# Exploring a minibinder interface with L-threonine aldolase

The target is low-specificity L-threonine aldolase, and the binder is a helical protein of 94 residues. All structures and binding outcomes here are computed predictions, not assay measurements.

Target sequence: MQWLDVRSDTVTQPTPAMREAMFAAVVGDDVYGDDPTVAELEALGARMLGKEAALFVPTGNFGNQLALLTHCRRGDEVILGDDCHIVWHETGGAAVIAGVQLRTIESELGVLDPRAIEARIRVGEDIHFPRTGLICLENAHSNGRVIPLDVMAETRRVADRHSVPVHLDGARVFNAATHLGCDVREITQYADSVMCCLSKGLAAPVGSLLAGSRDFIARARRGRKLMGGGMRQAGVIAAPGIVALRQMSGRLAEDHANARALAARLAALPGVWLDEASVQINMVWFRLADSVDVTALMDALADAGVKANPPEDGWMRVVTHWQVSAADVERLADVFEAALTDRA

Starting design: SPKKMSKPFLKKMRKQLRKLLNRAMEKFKGDPKIVALLARLLYLVNELAKANAEEIKRIAAEARAVLKGLKGIKDRMIKKVLGTVEIYVRDHEQ

The two are predicted to dock like this:
């Protein structure tokens, strides 16, 4: 049985070209700087993200925590959205690894008001205040929202006025760029450091990049060693990352079109609500009415060979990626329609 | 956690509900009992947008009572009304 897996883009299998690149990879001990494939990936990632240098890290979680550790002093405050990955999905790592405090802002679907950011920056000499060490943004957000460029630019201006660095959780930054119709550097220019994931919609099996200035990355490399992320002969997993950047970053519009096609079908169904205009990337978040039999719905999906996460708090998410075709989207929509409109 | 995702969509949901309810009233214009229930829902949808915390509780209870009067009608448009009003009311209570 071949599963249609729409739980996330983290479930993607590497492409045939990636498997060939893994097999053929020239490797070495990256601790000595002897892995030419890791070096190539890091140089390519730095160029594409518009940064002086980049560092290959095992996961996006690792990359975010490393950025906190590298930017901040213990006890610093970090300003960020209350719904972002660093707050919800990194196991309290900010407190444990960097030793920082998270100062959250209420977001509008992951978009932070720059005025609210500025209001939270600690100004003046007061012995009661921690230092504001960092502002973190997430773009695209896991709720599917892309931060507009003018908001990114205003956030940069706020950060500059107060000499506070900006870290971008850019796990899906190439999706954000695809939605905005711009080069990814038009987004990343507003951040001092950027993390991007190679193993989501770009379909590499493993890894993320942390990019920034040469000096920042030199310091981050030491932190990577401290955190146990310095991998020897990692060229074997860096090789598919090169393919991901070169071949997959340019096709994300297909995933976004498939997500919009699915959203149009779902929006018409009883017991479902979503705003089609809010579908910006490869994810469809939608509301389910309490009267929907969730158990029956999940059983219908599983019986049709679909892996999907169940709803949480009346919200359900479906994610498209390279292994989800337009025909798969039509079949998935048919399963939802049968489950939500059929008499039992 | 997606709990907070609902608030930014309330205005759009209300606009879509107004359109849906008006279309449903036109479709069922030959049935005064259904039209009355749909018109009452439209009124409550509008009032919920203006409501304070105590009014939200009262309006939500009345909306749910009206929804019971429409339950069991085998029509795709009515089923869409029921589900969408249910979501809209729930999301205002939070």
């Amino acid at each position: 049985m071949q599963w249609l897996d729409v739980r996330s883009d983290t479930v993607t299998q590497p492409t045939p070209a990636m498997r060939e690149a893994m097999f053929a990879a020239v490797v070495g001990d990256d601790v000595y700087g002897d892995d030419p494939t890791v070096a190539e990936l890091e140089a390519l990632g730095a160029r594409m993200l518009g940064k002086e240098a980049a560092l290959f890290v095992p996961t996006g979680n690792f990359g975010n925590q490393l950025a906190l550790l590298t930017h901040c002093r213990r006890g610093d405050e970090v300003i960020l959205g209350d719904d972002c990955h660093i707050v919800w999905h990194e196991t309290g790592g900010a407190a444990v690894i960097a030793g920082v405090q998270l100062r959250t802002i209420e977001s509008e679907l992951g978009v932070l008001d720059p005025r609210a950011i500025e209001a939270r920056i600690r100004v003046g000499e007061d012995i009661h205040f921690p230092r504001t060490g960092l502002i973190c943004l997430e773009n695209a957000h896991s709720n599917g929202r892309v931060i507009p460029l003018d908001v990114m630019a205003e956030t940069r201006r706020v950060a500059d006025r107060h000499s506070v660095p900006v870290h971008l959780d850019g796990a899906r930054v190439f999706n954000a760029a695809t939605h905005l119709g711009c080069d990814v550097r038009e987004i990343t220019q507003y951040a001092d450091s950027v993390m991007c994931c190679l193993s989501k919609g770009l379909a590499a099996p493993v890894g993320s990049l942390l990019a920034g200035s040469r000096d920042f990355i030199a310091r981050a490399r030491r932190g990577r060693k401290l955190m146990g992320g310095g991998m020897r002969q990692a060229g074997v997993i860096a090789a598919p990352g090169i393919v991901a950047l070169r071949q997959m970053s340019g096709r994300l519009a297909e995933d976004h079109a498939n997500a919009r096609a699915l959203a149009a079908r779902l929006a018409a169904l009883p017991g479902v609500w979503l705003d089609e205009a809010s579908v910006q990337i490869n994810m469809v978040w939608f509301r389910l009415a309490d009267s929907v039999d969730v158990t029956a719905l999940m059983d219908a999906l599983a019986d049709a060979g679909v892996k999907a996460n169940p709803p949480e708090d009346g919200w359900m998410r479906v994610v498209t990626h390279w292994q989800v075709s337009a025909a798969d989207v039509e079949r998935l929509a048919d399963v939802f329609e049968a489950a939500l409109t059929d008499r039992a | 956690s997606p709990k907070k995702m609902s608030k930014p969509f309330l205005k759009k949901m209300r606009k879509q509900l107004r359109k849906l309810l008006n279309r449903a009233m036109e479709k069922f214009k030959g049935d005064p009992k259904i039209v009355a229930l749909l018109a009452r829902l439209l009124y409550l949808v509008n009032e919920l947008a203006k409501a304070n915390a105590e009014e939200i509780k009262r309006i939500a209870a009345e909306a749910r009572a009206v929804l019971k009067g429409l339950k069991g009608i085998k029509d795709r448009m009515i089923k869409k009304v029921l589900g969408t009003v249910e979501i809209y009311v729930r999301d205002h209570e939070q």

The starting design meets the target through two helices. On helix 1, binder Pro2, Met5, Phe9 and Met13 cover a target surface that includes Leu109, Trp273, Trp285 and Trp315. On helix 4, binder Ile87 also reaches Trp273, while Lys80, Glu86 and Arg90 hydrogen-bond to the backbone of target loops.

## 1. K80N, I87K, D91H

This variant underperforms the starting design by a wide margin in silico. No reliable pose emerges, so its new contacts are unknown. Originally, binder Lys80 hydrogen-bonds to the backbone of target Ala267, Leu269 and Val272, and binder Asp91 pairs with target Arg287. Removing that acid while placing Lys87 near the arginine plausibly turns attraction into repulsion.

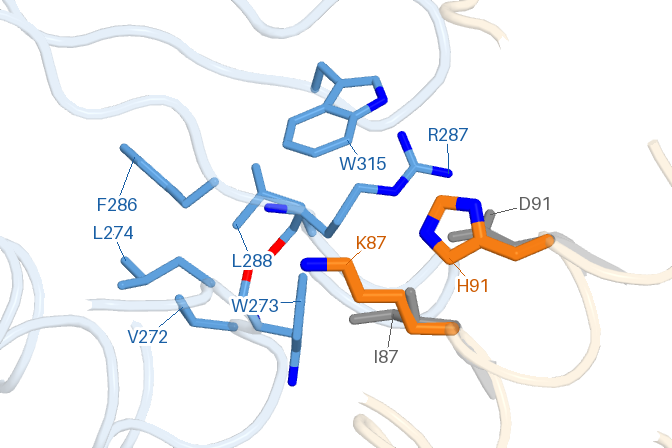
I87K and D91H laid onto the earlier pose near target Trp273 and Arg287, with old side chains gray, new ones orange and target residues blue. Dashes in these pictures mark polar contacts in a single prediction; the discussion ignores those that don't recur across predictions.

## 2. E86D, I87M, R90W

Predicted affinity is much lower with these substitutions. The shorter binder Asp86 loses the hydrogen bonds to target Asp290 and Ser291 but stays near Asp290's negative charge. Binder Trp90 still touches Asp290 but cannot form a salt bridge, while Met87 preserves the earlier packing. Lost polar bonds seem the likelier cause.

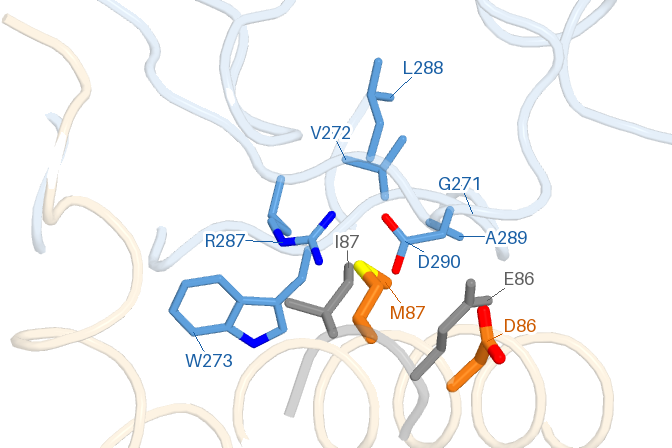
I87M and E86D beside target Trp273, Ala289 and Asp290.

## 3. P2Y, M5G, K12Y

Here the variant falls far below the starting design in silico, and it cannot be placed reliably. Glycine removes the binder side chain that rests on target Leu109, Trp285 and Trp315, and may loosen the helix. Binder Tyr12 also lacks the charge that pairs with target Asp275. Tyr2's effect cannot be separated from these.

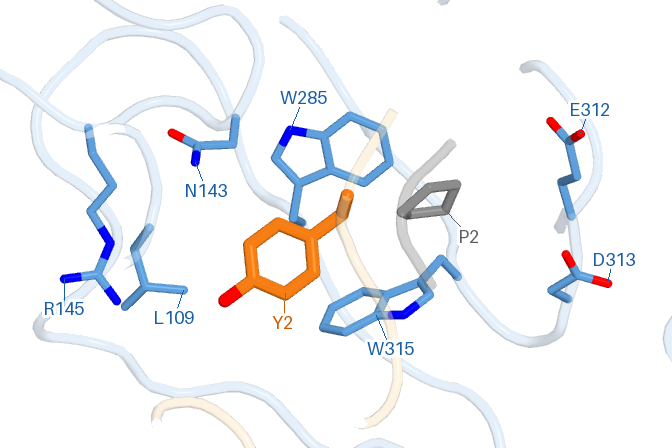
P2Y with target Trp285, Glu312 and Trp315.

## 4. P2L

P2L outperforms the starting design in silico and becomes the best design so far. Binder Leu2 keeps proline's contacts with target Trp285, Glu312 and Trp315 and also reaches Asp313. The longer aliphatic side chain probably covers this edge of the aromatic patch more fully.

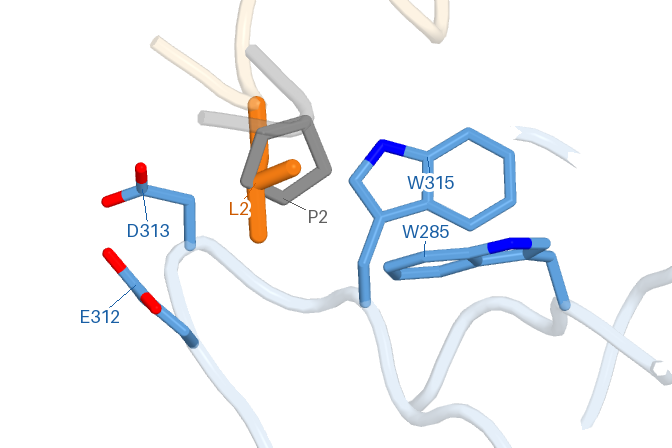
P2L beside target Trp285, Glu312, Asp313 and Trp315.

## 5. K3R, R76F, E86H

Predicted affinity is lower than for the best design so far. Binder Phe76 exchanges a salt bridge with target Glu337 for packing against Pro270. Binder His86 loses its hold on the target loop around Ser291, and Arg3 leaves target Asp313. The added nonpolar contact apparently does not repay these losses.

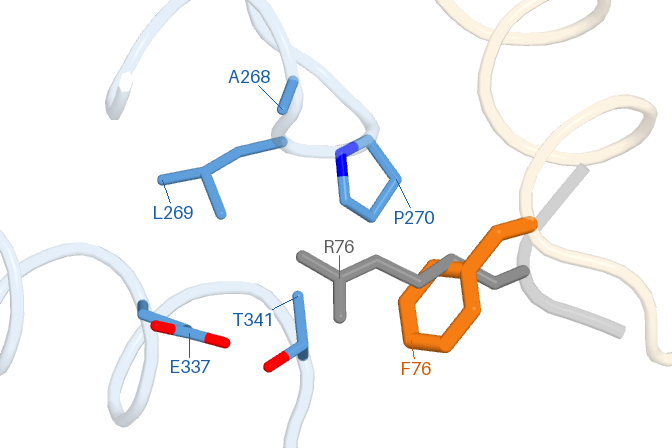
R76F near target Pro270 and Glu337.

## 6. K3R, G69E, K79A

These substitutions leave predicted affinity essentially unchanged and are not kept. Binder Arg3 this time forms a salt bridge with target Asp313, Ala79 retains contact with target Pro270, and position 69 stays off the interface. The extra charge pair brings no evident net benefit.

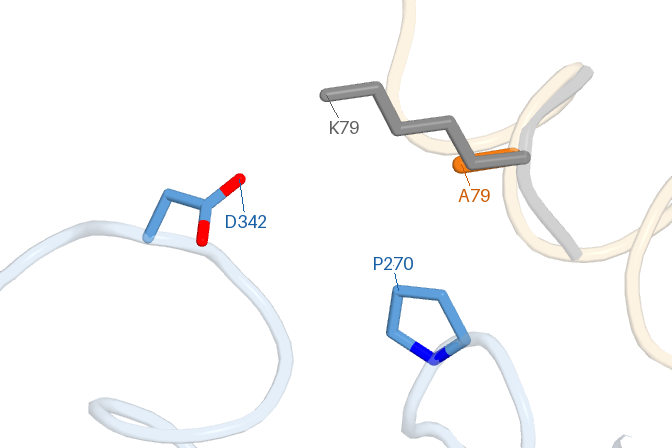
K79A with target Pro270 and Asp342.

## 7. M5F, S6Y, K80I

In silico, this combination underperforms badly. Binder Phe5 still meets target Trp285 and Trp315. Binder Tyr6 bonds to target Asp313 but replaces serine's hydrogen bonds to Arg287 and Trp315 with packing. Binder Ile80 touches target Pro270, yet its side chain cannot donate lysine's hydrogen bonds to the loop backbone. Backbone bonds involving binder Leu2 and Arg90 also vanish, suggesting that both helices sit less well.

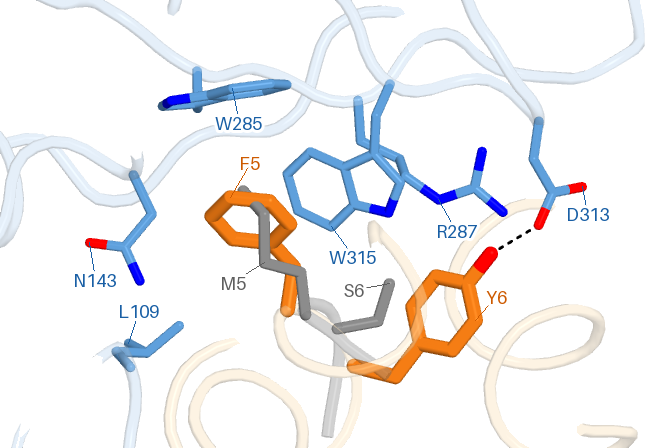
M5F and S6Y among target Leu109, Trp285, Arg287 and Trp315.

## 8. R90K

R90K is about level with the best design so far in silico and is not adopted. Binder Lys90 keeps the salt bridge to target Asp290. It gives up a hydrogen bond to the target's Leu288 backbone but escapes the like charge of Arg287, and these effects may cancel.

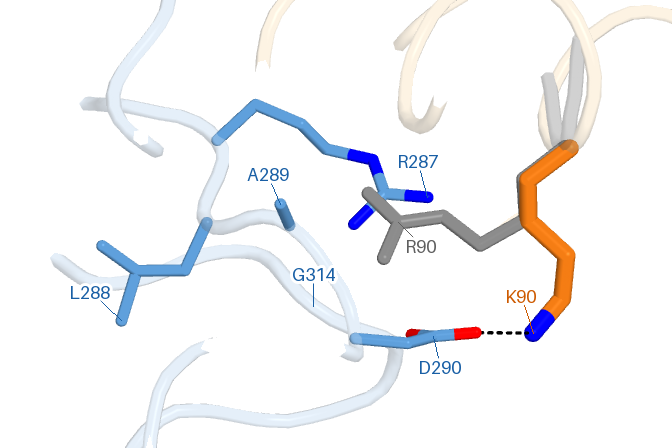
R90K near target Arg287, Leu288 and Asp290.

## 9. K79A

Predicted affinity hardly moves with K79A alone, so Lys79 stays. Either binder residue rests against target Pro270, which suggests that lysine's charged tip contributes little here.

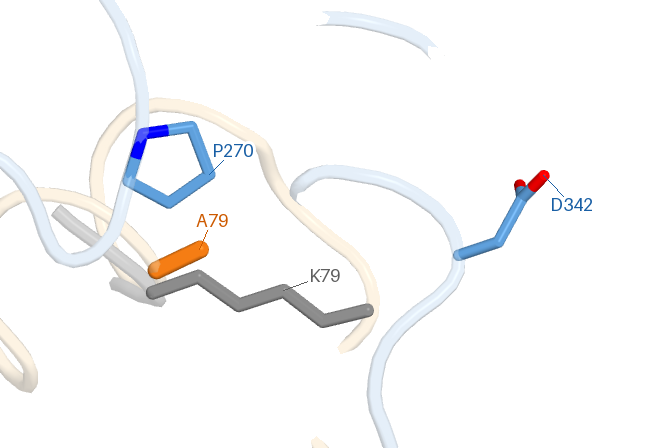
K79A beside target Pro270 and Asp342.

## 10. P8Y, I73V, T84D

Together these raise predicted affinity, and all three are carried forward. Binder Tyr8 extends the contact with target Leu109 to Glu108, and removing proline may steady helix 1. Nearby, binder Lys4 gains a salt bridge to target Asp83 and a hydrogen bond to Ser107, although binder Ile87 slips off target Trp273. Binder Val73 makes no lasting contact and Asp84 only grazes the target, so Tyr8 is a plausible contributor, though it is not tested alone.

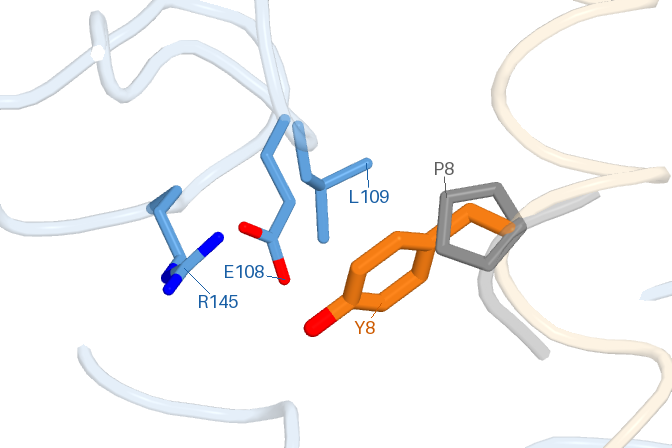
P8Y with target Glu108, Leu109 and Arg145.

## 11. K7R, K79A, V81I

The variant roughly matches the new best design so far in silico and is set aside. Binder positions 7 and 81 have no persistent target partner before or after, and Ala79 again preserves the contact with target Pro270.

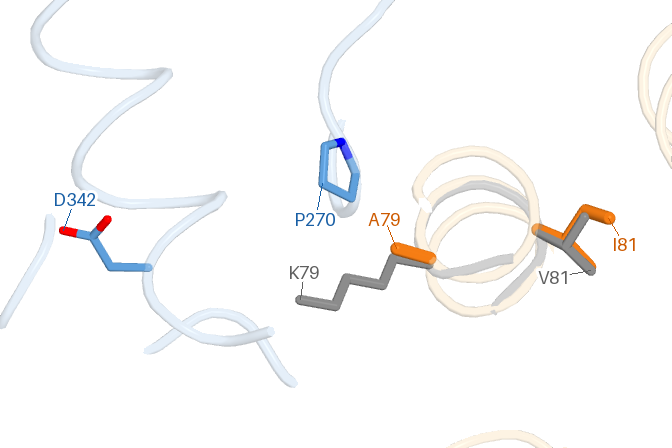
K79A and V81I, shown with target Pro270 and Asp342.

## 12. K4R, M13E, I87A

Predicted affinity is far lower, and no dependable pose is found. Binder Glu13 puts a charge where methionine lies against target Trp273, while Ala87 removes most of the side chain that meets target Arg287, Leu288 and Ala289. Nonpolar packing may therefore suffer on both helices. Binder Arg4 conserves charge, but its effect is unresolved.

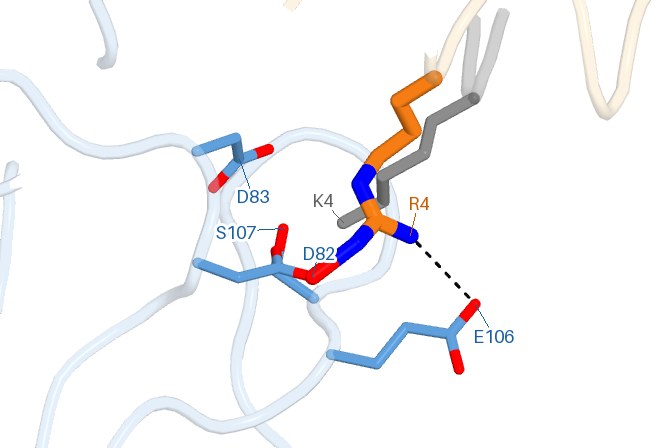
K4R near target Asp82, Asp83, Glu106 and Ser107.

## 13. M5S, F9V, M13Q

This set also underperforms heavily in silico. Binder Ser5 loses methionine's packing against target Leu109, Trp285 and Trp315. Binder Val9 keeps target Trp273 and Trp315 but no longer reaches Leu109, Asp275 or Ser278, while binder Gln13 still touches Trp273. Smaller side chains probably leave the hydrophobic patch poorly covered.

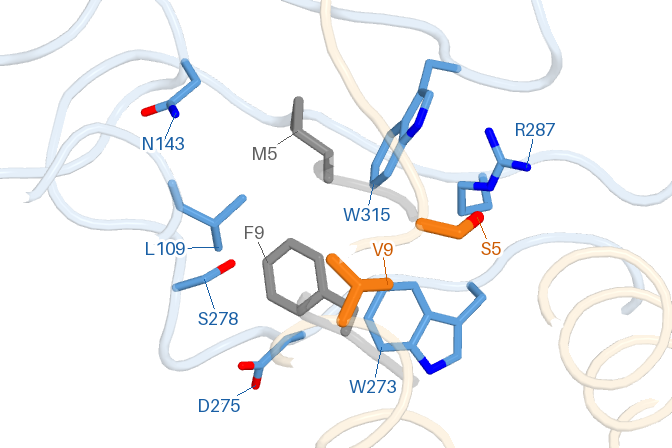
F9V and M5S with target Leu109, Trp273 and Trp315.

## 14. Y43E, L67I, R90K

Predicted affinity is higher, making this variant the best design so far. Binder positions 43 and 67 have no stable target contact before or after. Binder Lys90 pairs with target Asp290 as in variant 8, where it makes little difference alone. The contacts do not explain the gain.

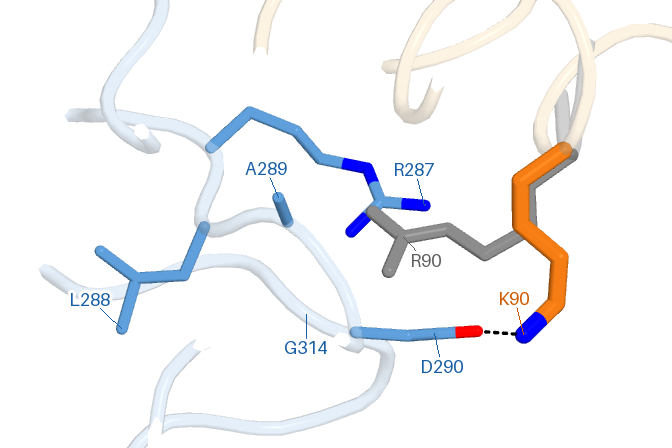
R90K beside target Arg287 and Asp290.

## 15. K4R, K80N, D91S

These substitutions underperform the best design so far in silico. Binder Arg4 keeps its salt bridge to target Asp82 and trades Asp83 for Glu106. Binder Asn80 loses lysine's backbone hydrogen bonds, and Ser91 offers target Arg287 a hydrogen bond in place of a salt bridge. Shorter, neutral side chains seem less suited to these helix 4 sites.

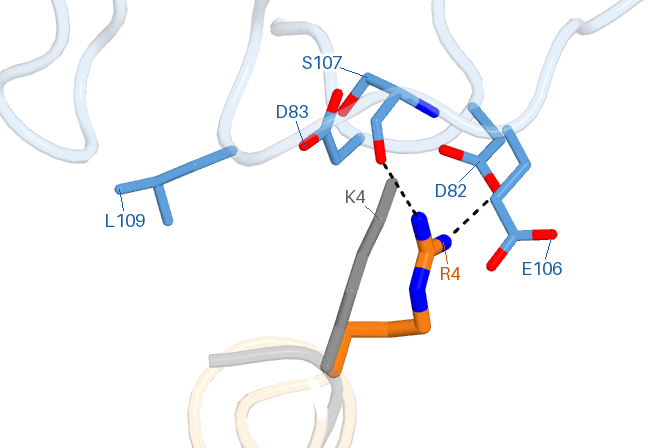
K4R among target Asp82, Asp83, Glu106 and Ser107.

## The final design

Variant 14 is the best overall, carrying P2L, P8Y, Y43E, L67I, I73V, T84D and R90K. Its predicted affinity is far higher than the starting design's, and its interface is modelled with confidence.

Final sequence: SLKKMSKYFLKKMRKQLRKLLNRAMEKFKGDPKIVALLARLLELVNELAKANAEEIKRIAAEARAVIKGLKGVKDRMIKKVLGDVEIYVKDHEQ

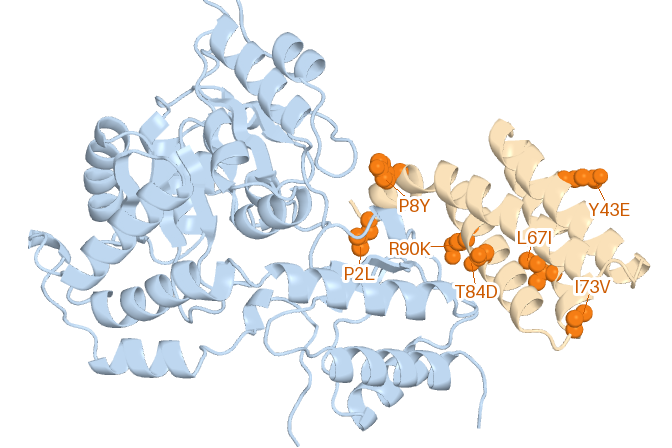
The whole final complex, with the target pale blue, the binder pale orange and side chains that differ from the start as orange spheres.

## What this target wants

On helix 1, the predictions favor sizeable nonpolar side chains over the target's Leu109, Trp273, Trp285 and Trp315, supplied by binder Leu2, Met5, Tyr8, Phe9 and Met13. Around that patch, binder Lys4 and Lys12 meet target aspartates, and Ser6 hydrogen-bonds to Trp315. Only Leu2's benefit is isolated; the other preferences are inferred from contacts and combined substitutions.

On helix 4, they favor nonpolar Ile87 surrounded by polar side chains of suitable reach and charge. Binder Lys80 and Glu86 bond to target loop backbones, while Arg76, a lysine or arginine at 90, and Asp91 pair with target Glu337, Asp290 and Arg287, respectively. Binder position 79 tolerates alanine. The predictions disfavor combinations that shrink or add charge to the central nonpolar residues, or that remove the side-chain hydrogen bonds made from binder positions 80 and 86.